# A nanobody against an Allopontixanthobacter DNA repair protein

A tyrosine on a surface loop was the landmark of this binding site, lying between a helix bearing two phenylalanines and a short strand with acidic residues. The target was a DNA repair protein from Allopontixanthobacter, possibly a single domain of it, and the binder was a 126-residue nanobody. Nothing was measured experimentally: all structures and binding effects were computational predictions.

Target sequence: MPLADPRFLTFVRSHFENAREERLHVTYLDSAGHYLADETLATGLTHCAATRARTLFAKAMAADAKGFILAHNHPSGICRPSEDDIRSTDRVRHLAAALDIPLIDHLIVTTAHIYSMQSGRLL

Starting nanobody: QVQLQESGGGLVQAGGSLTLSCAVSGLTPSITIIGWFRQAPGKEREFVAAIHIVLGQTYYTDSVKGRFTISRDNAKNTVFLQMNSLKPEDTAVYYCAAPKKANVKYLARPERWDYWGQGTQVTVSS

Residues are numbered sequentially along each chain, without an antibody numbering scheme. The landmark, target Y35, was flanked by the nanobody's H52, L55 and Q57 in CDR2 and V104 in CDR3. Binder T32, H52, V54 and L55 gathered around F11 on the target helix, while binder K101 formed a salt bridge with target E39.

Each candidate carried one mutation in the binder and was compared with the reference, meaning the best design up to that point.

## L55→F

In CDR2, L55 rested against target F8, F11 and Y35, and its backbone formed a hydrogen bond with target R7. The predicted effect of L55→F on binding, judged against the reference, was a large reduction.

Phenylalanine kept these partners, while binder V54 gained contact with target R7 and binder A102 with target Y35. The contacts therefore did not explain the loss, although a rigid ring may have fitted this aromatic cluster less well than a branched chain.

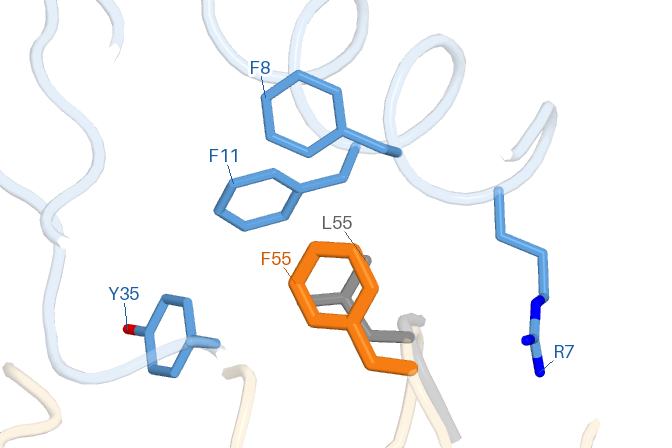
L55→F beside target R7, F8, F11 and Y35, with the old side chain in gray, the new one in orange and target residues in blue. Each close-up shows one of several predicted models, with close polar atoms joined by dashes; the text counts only contacts that most of the models share.

## V104→F

V104 in CDR3 lay against target Y35 and L36 and shared a backbone-to-backbone hydrogen bond with L36. Carrying V104→F, the binder was predicted to be impaired in binding relative to the reference.

Those interactions survived, and binder K105 reached target D64. One possible explanation was that a residue anchored by its backbone had little freedom to accommodate a ring.

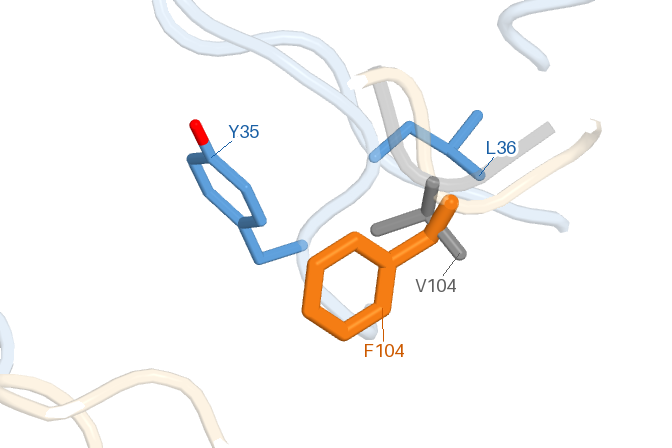
V104→F with target Y35 and L36.

## G56→T

G56 in CDR2 only grazed target R7. Introducing G56→T left the predicted affinity essentially unchanged.

Threonine formed a hydrogen bond with R7, but the bond from the binder's L55 backbone to that arginine disappeared. Binder T32 also gained a hydrogen bond to target Y35. The exchange at R7 may have cancelled out, and the mutation was not kept.

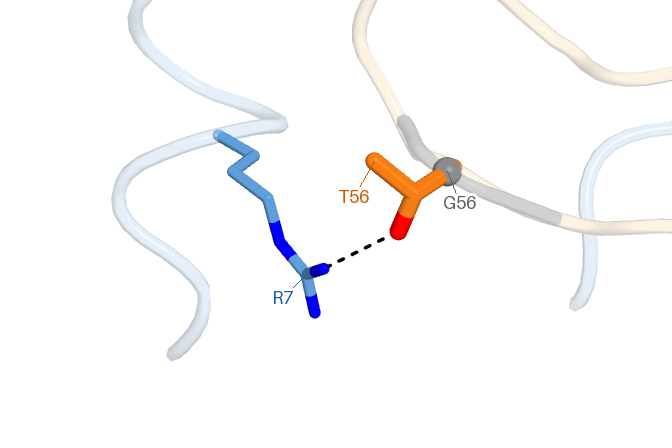
G56→T with target R7.

## L55→Y

Tyrosine replaced the leucine that touched target F8, F11 and Y35. As a variant of the reference, L55→Y was predicted to be a much weaker binder.

Y55 held the backbone bond to R7 and the contacts with F8 and Y35, but lost F11. Binder H52 also left F11, and binder Q57 lost its hydrogen bond to the Y35 backbone, although T32 gained packing and a hydrogen bond with Y35. The larger side chain appeared to disturb its neighbors.

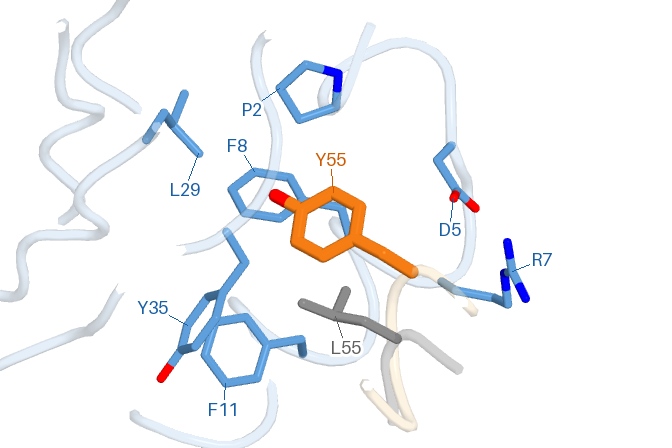
L55→Y among target residues including R7, F8, F11 and Y35.

## T32→V

T32 in CDR1 leaned against target F11. The computed effect of T32→V on binding was an improvement over the reference.

Valine retained the F11 contact, and binder L55 now packed against target R7. Valine resembles threonine in shape but has a methyl in place of the hydroxyl, so removing a polar group beside an aromatic ring may have helped. This candidate became the reference.

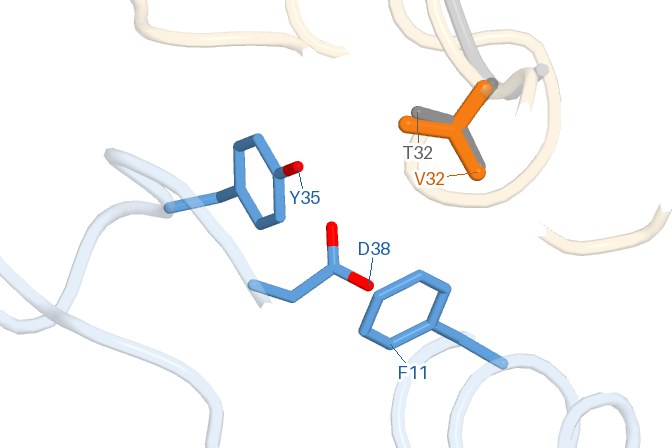
T32→V with target F11, Y35 and D38.

## L55→N

In the new reference, the L55 side chain touched target R7, F8 and Y35. With L55→N, modelled binding was severely impaired.

Only the backbone hydrogen bond to R7 remained at this position. Asparagine is close to leucine in size but polar, which suggested that the site needed nonpolar surface as well as a suitable volume.

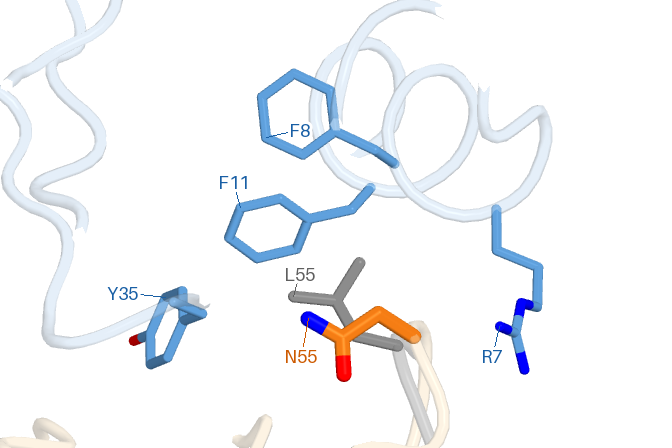
L55→N with target R7, F8, F11 and Y35.

## G56→D

Aspartate took the place of the glycine at the fringe of target R7. Introducing G56→D made no appreciable difference to the expected affinity.

D56 formed a salt bridge with R7, and the L55 backbone again lost its bond to that residue. As with threonine, the new interaction seemed merely to replace an existing one. Glycine stayed.

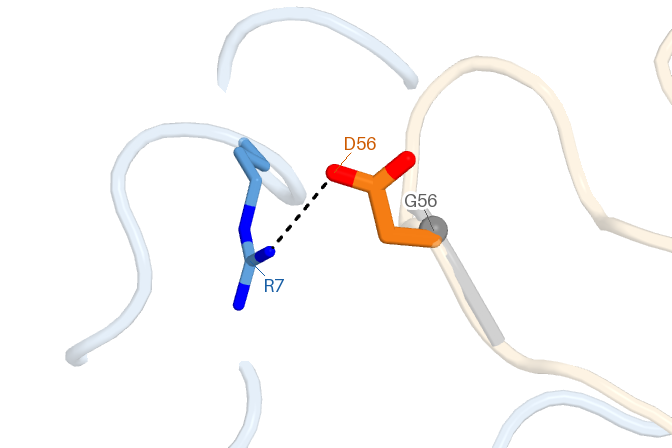
G56→D with target R7.

## V32→G

V32→G removed the side chain that met target F11. This variant was predicted to bind about as well as the reference.

Glycine made no stable contact with the target, and binder L55 no longer packed against R7. Valine's packing thus seemed dispensable, and the earlier gain may have owed more to losing threonine's hydroxyl. Valine was retained.

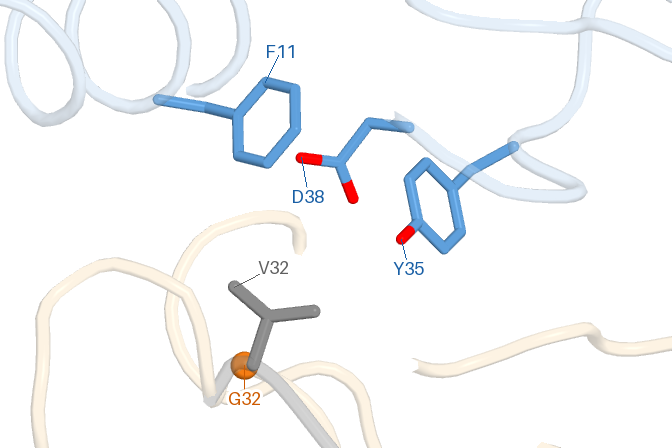
V32→G with target F11, Y35 and D38.

## V54→F

V54 in CDR2 touched the target helix at F11. Judged against the reference, V54→F improved predicted binding.

Phenylalanine kept F11 and extended to T10 and S14. Residues three or four apart share a face of a helix, and the ring probably covered a stretch of that face beyond valine's reach. The reference now carried T32→V + V54→F.

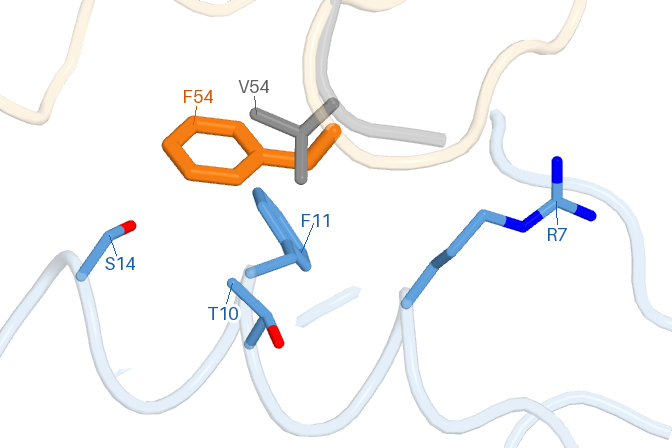
V54→F with target R7, T10, F11 and S14.

## I33→Y

I33 in CDR1 made only marginal contact with target Y35. Carrying I33→Y, the binder was computed to bind less well than the reference.

The new ring lay against Y35, but binder Q57 lost contact with target H34. Adding bulk beside the already surrounded Y35 may have cost more than it supplied.

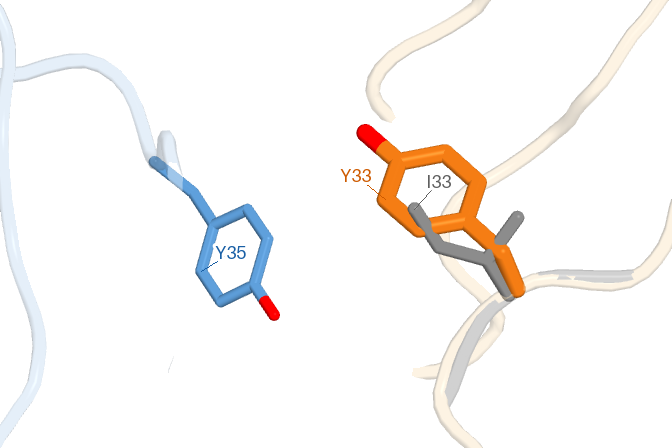
I33→Y with target Y35.

## L55→F alongside V32 and F54

In this background L55 contacted target F8 and Y35 and still had its backbone bond to R7. Introducing L55→F decreased the predicted affinity.

Phenylalanine preserved these interactions and added packing against R7 and F11. A wider set of contacts did not translate into a better prediction, again hinting that shape mattered at this position.

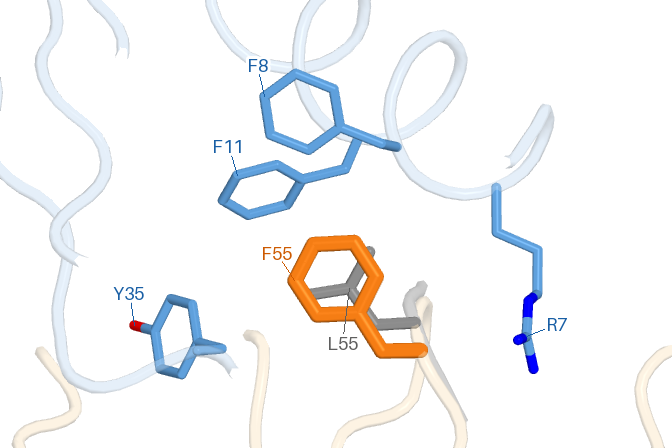
L55→F with target R7, F8, F11 and Y35.

## V104→Y

Tyrosine replaced the valine lying against target Y35 and L36. As a variant of the reference, V104→Y was expected to be a weaker binder.

Both contacts and the backbone bond to L36 persisted, leaving no visible cause. The result was consistent with a poor fit for aromatic rings here.

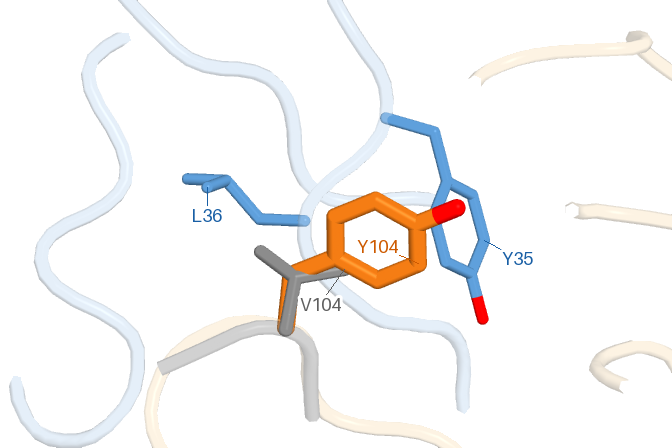
V104→Y with target Y35 and L36.

## F54→Y

F54 spanned target T10, F11 and S14. The modelled effect of F54→Y on binding was neutral.

Tyrosine covered the same residues. The ring apparently did the work, with the hydroxyl tolerated but offering no advantage, and F54 remained.

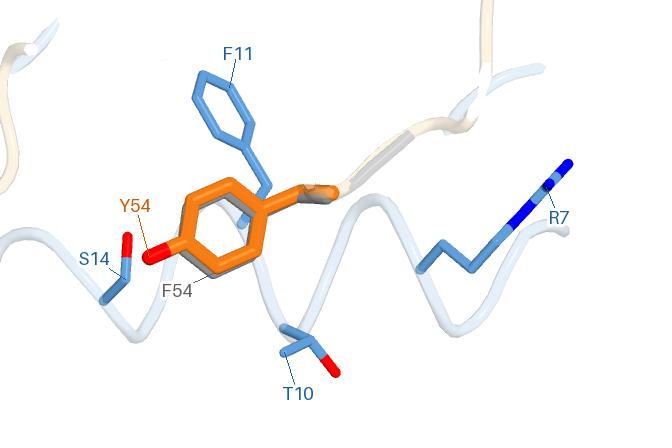
F54→Y with target R7, T10, F11 and S14.

## V104→I

V104→I lengthened by one carbon the side chain beside target Y35 and L36. The resulting binder was essentially unchanged in predicted binding.

Isoleucine preserved valine's interactions. Binder N103 gained contact with target A37, while Q57 lost its packing against H34 and Y35. Isoleucine shares valine's branching at the beta carbon, which may explain why it was tolerated. It was not carried forward.

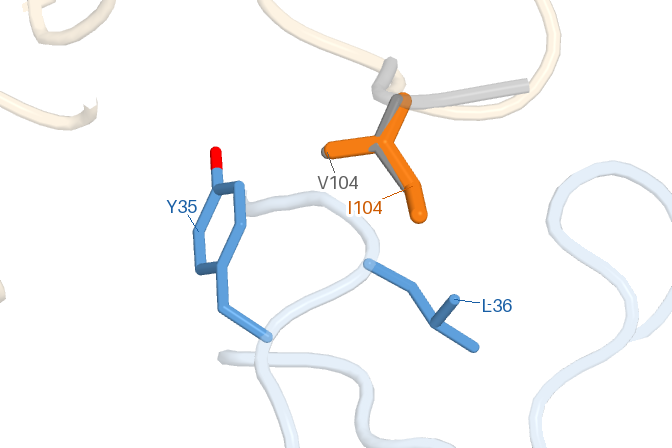
V104→I with target Y35 and L36.

## L55→E

Glutamate replaced the leucine that met target F8 and Y35 and bonded through its backbone to R7. Introducing L55→E sharply decreased the computed affinity.

The nanobody shifted on the target. E55 left R7 and F8, lay against H34 and Y35, and formed a hydrogen bond with the Y35 backbone. Binder H52 lost F11, and F54 lost T10 and S14. In CDR1, P29 took up those two residues and the S30 backbone bonded to S14. The cost of burying a charge among aromatic rings probably drove the rearrangement.

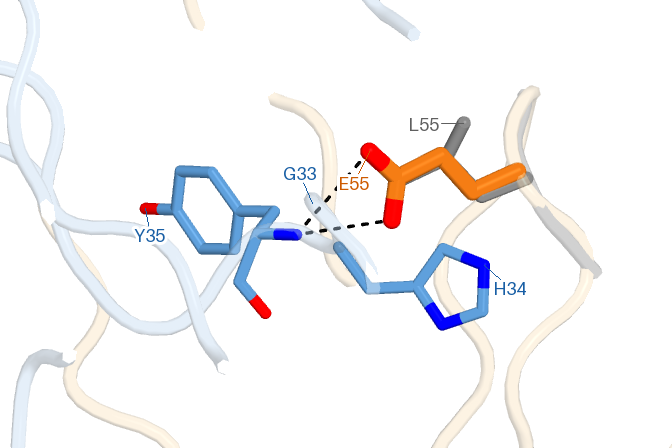
L55→E with target G33, H34 and Y35, the old binder being laid onto the new pose.

## V104→F alongside V32 and F54

V104 still touched target Y35 and L36 in this background. Here V104→F was predicted to be a far weaker binder than the reference.

The backbone bond and the Y35 contact remained, but packing against L36 was lost. This supported the inference that a ring could not settle where valine did.

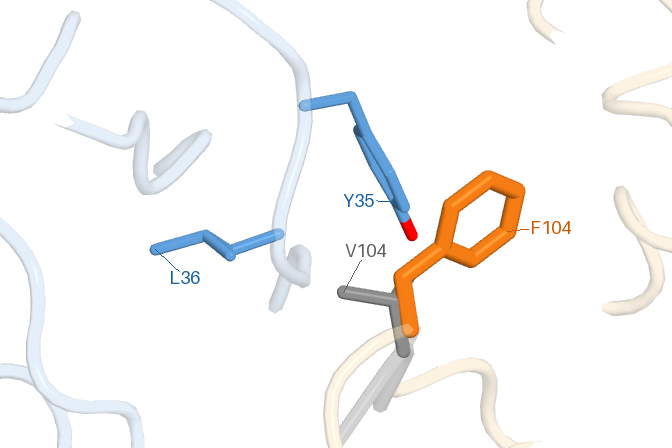
V104→F with target Y35 and L36.

## N103→L

N103 in CDR3 lightly brushed target L36, A37 and A63. The predicted effect of N103→L, judged against the reference, was an improvement in binding.

Leucine settled against A63, on a second target helix. An alanine methyl offers an amide no hydrogen-bonding partner, so a nonpolar side chain was plausibly the better match. The mutation joined V32 and F54 in the reference.

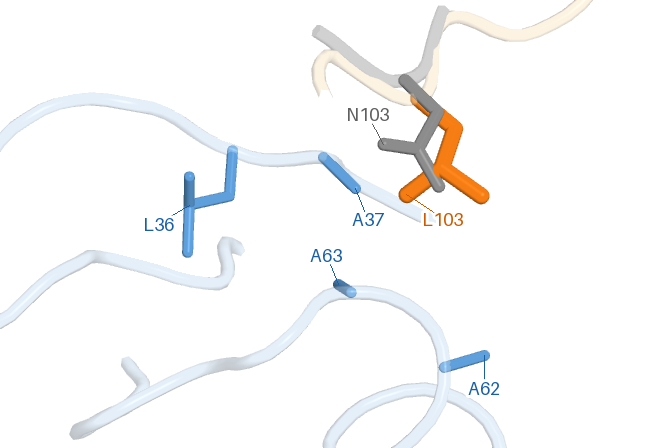
N103→L with target L36, A37, A62 and A63.

## A102→Y

A102 in CDR3 skimmed the target from Y35 through D38. Carrying A102→Y, the binder was greatly impaired in predicted binding.

Tyrosine made only faint contact with Y35, L36 and A37. The contacts gave no clear cause, although the ring may have been hard to accommodate within the CDR3 loop.

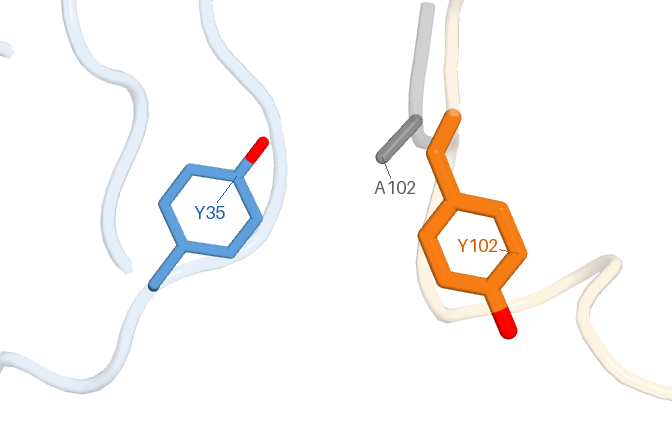
A102→Y with target Y35.

## The resulting design

The best design carried T32→V + V54→F + N103→L. It was predicted to bind far better than the starting nanobody, and its interface was modelled with confidence.

Final sequence: QVQLQESGGGLVQAGGSLTLSCAVSGLTPSIVIIGWFRQAPGKEREFVAAIHIFLGQTYYTDSVKGRFTISRDNAKNTVFLQMNSLKPEDTAVYYCAAPKKALVKYLARPERWDYWGQGTQVTVSS

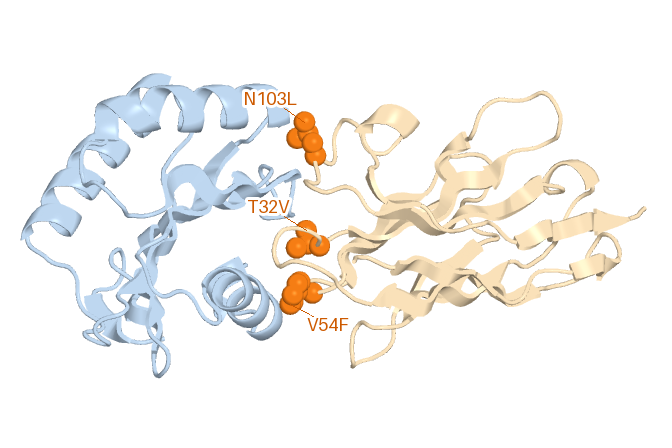
The whole final complex, with the target in pale blue, the binder in pale orange and side chains that differ from the start as orange spheres.

## What the target asked of a binder

The predictions favored compact aliphatic side chains around target Y35. Binder position 55 did best with leucine, against target R7, F8 and Y35; the aromatic, polar and acidic replacements all fared worse. Position 104 favored valine or isoleucine, with its backbone bonded to target L36.

At the edges, the predictions favored an aromatic ring at binder position 54 over target T10, F11 and S14, and leucine at 103 against target A63. At position 32, valine outperformed threonine, and glycine served about equally well. Binder H52 and Q57 also held Y35, and the final model showed salt bridges from binder K101 to target E39 and from K105 to D64, but these positions were never varied.

The predictions argued against aromatic bulk at binder positions 33, 55, 102 and 104. They also gave no reward for polar side chains at 56, which only traded one interaction with target R7 for another.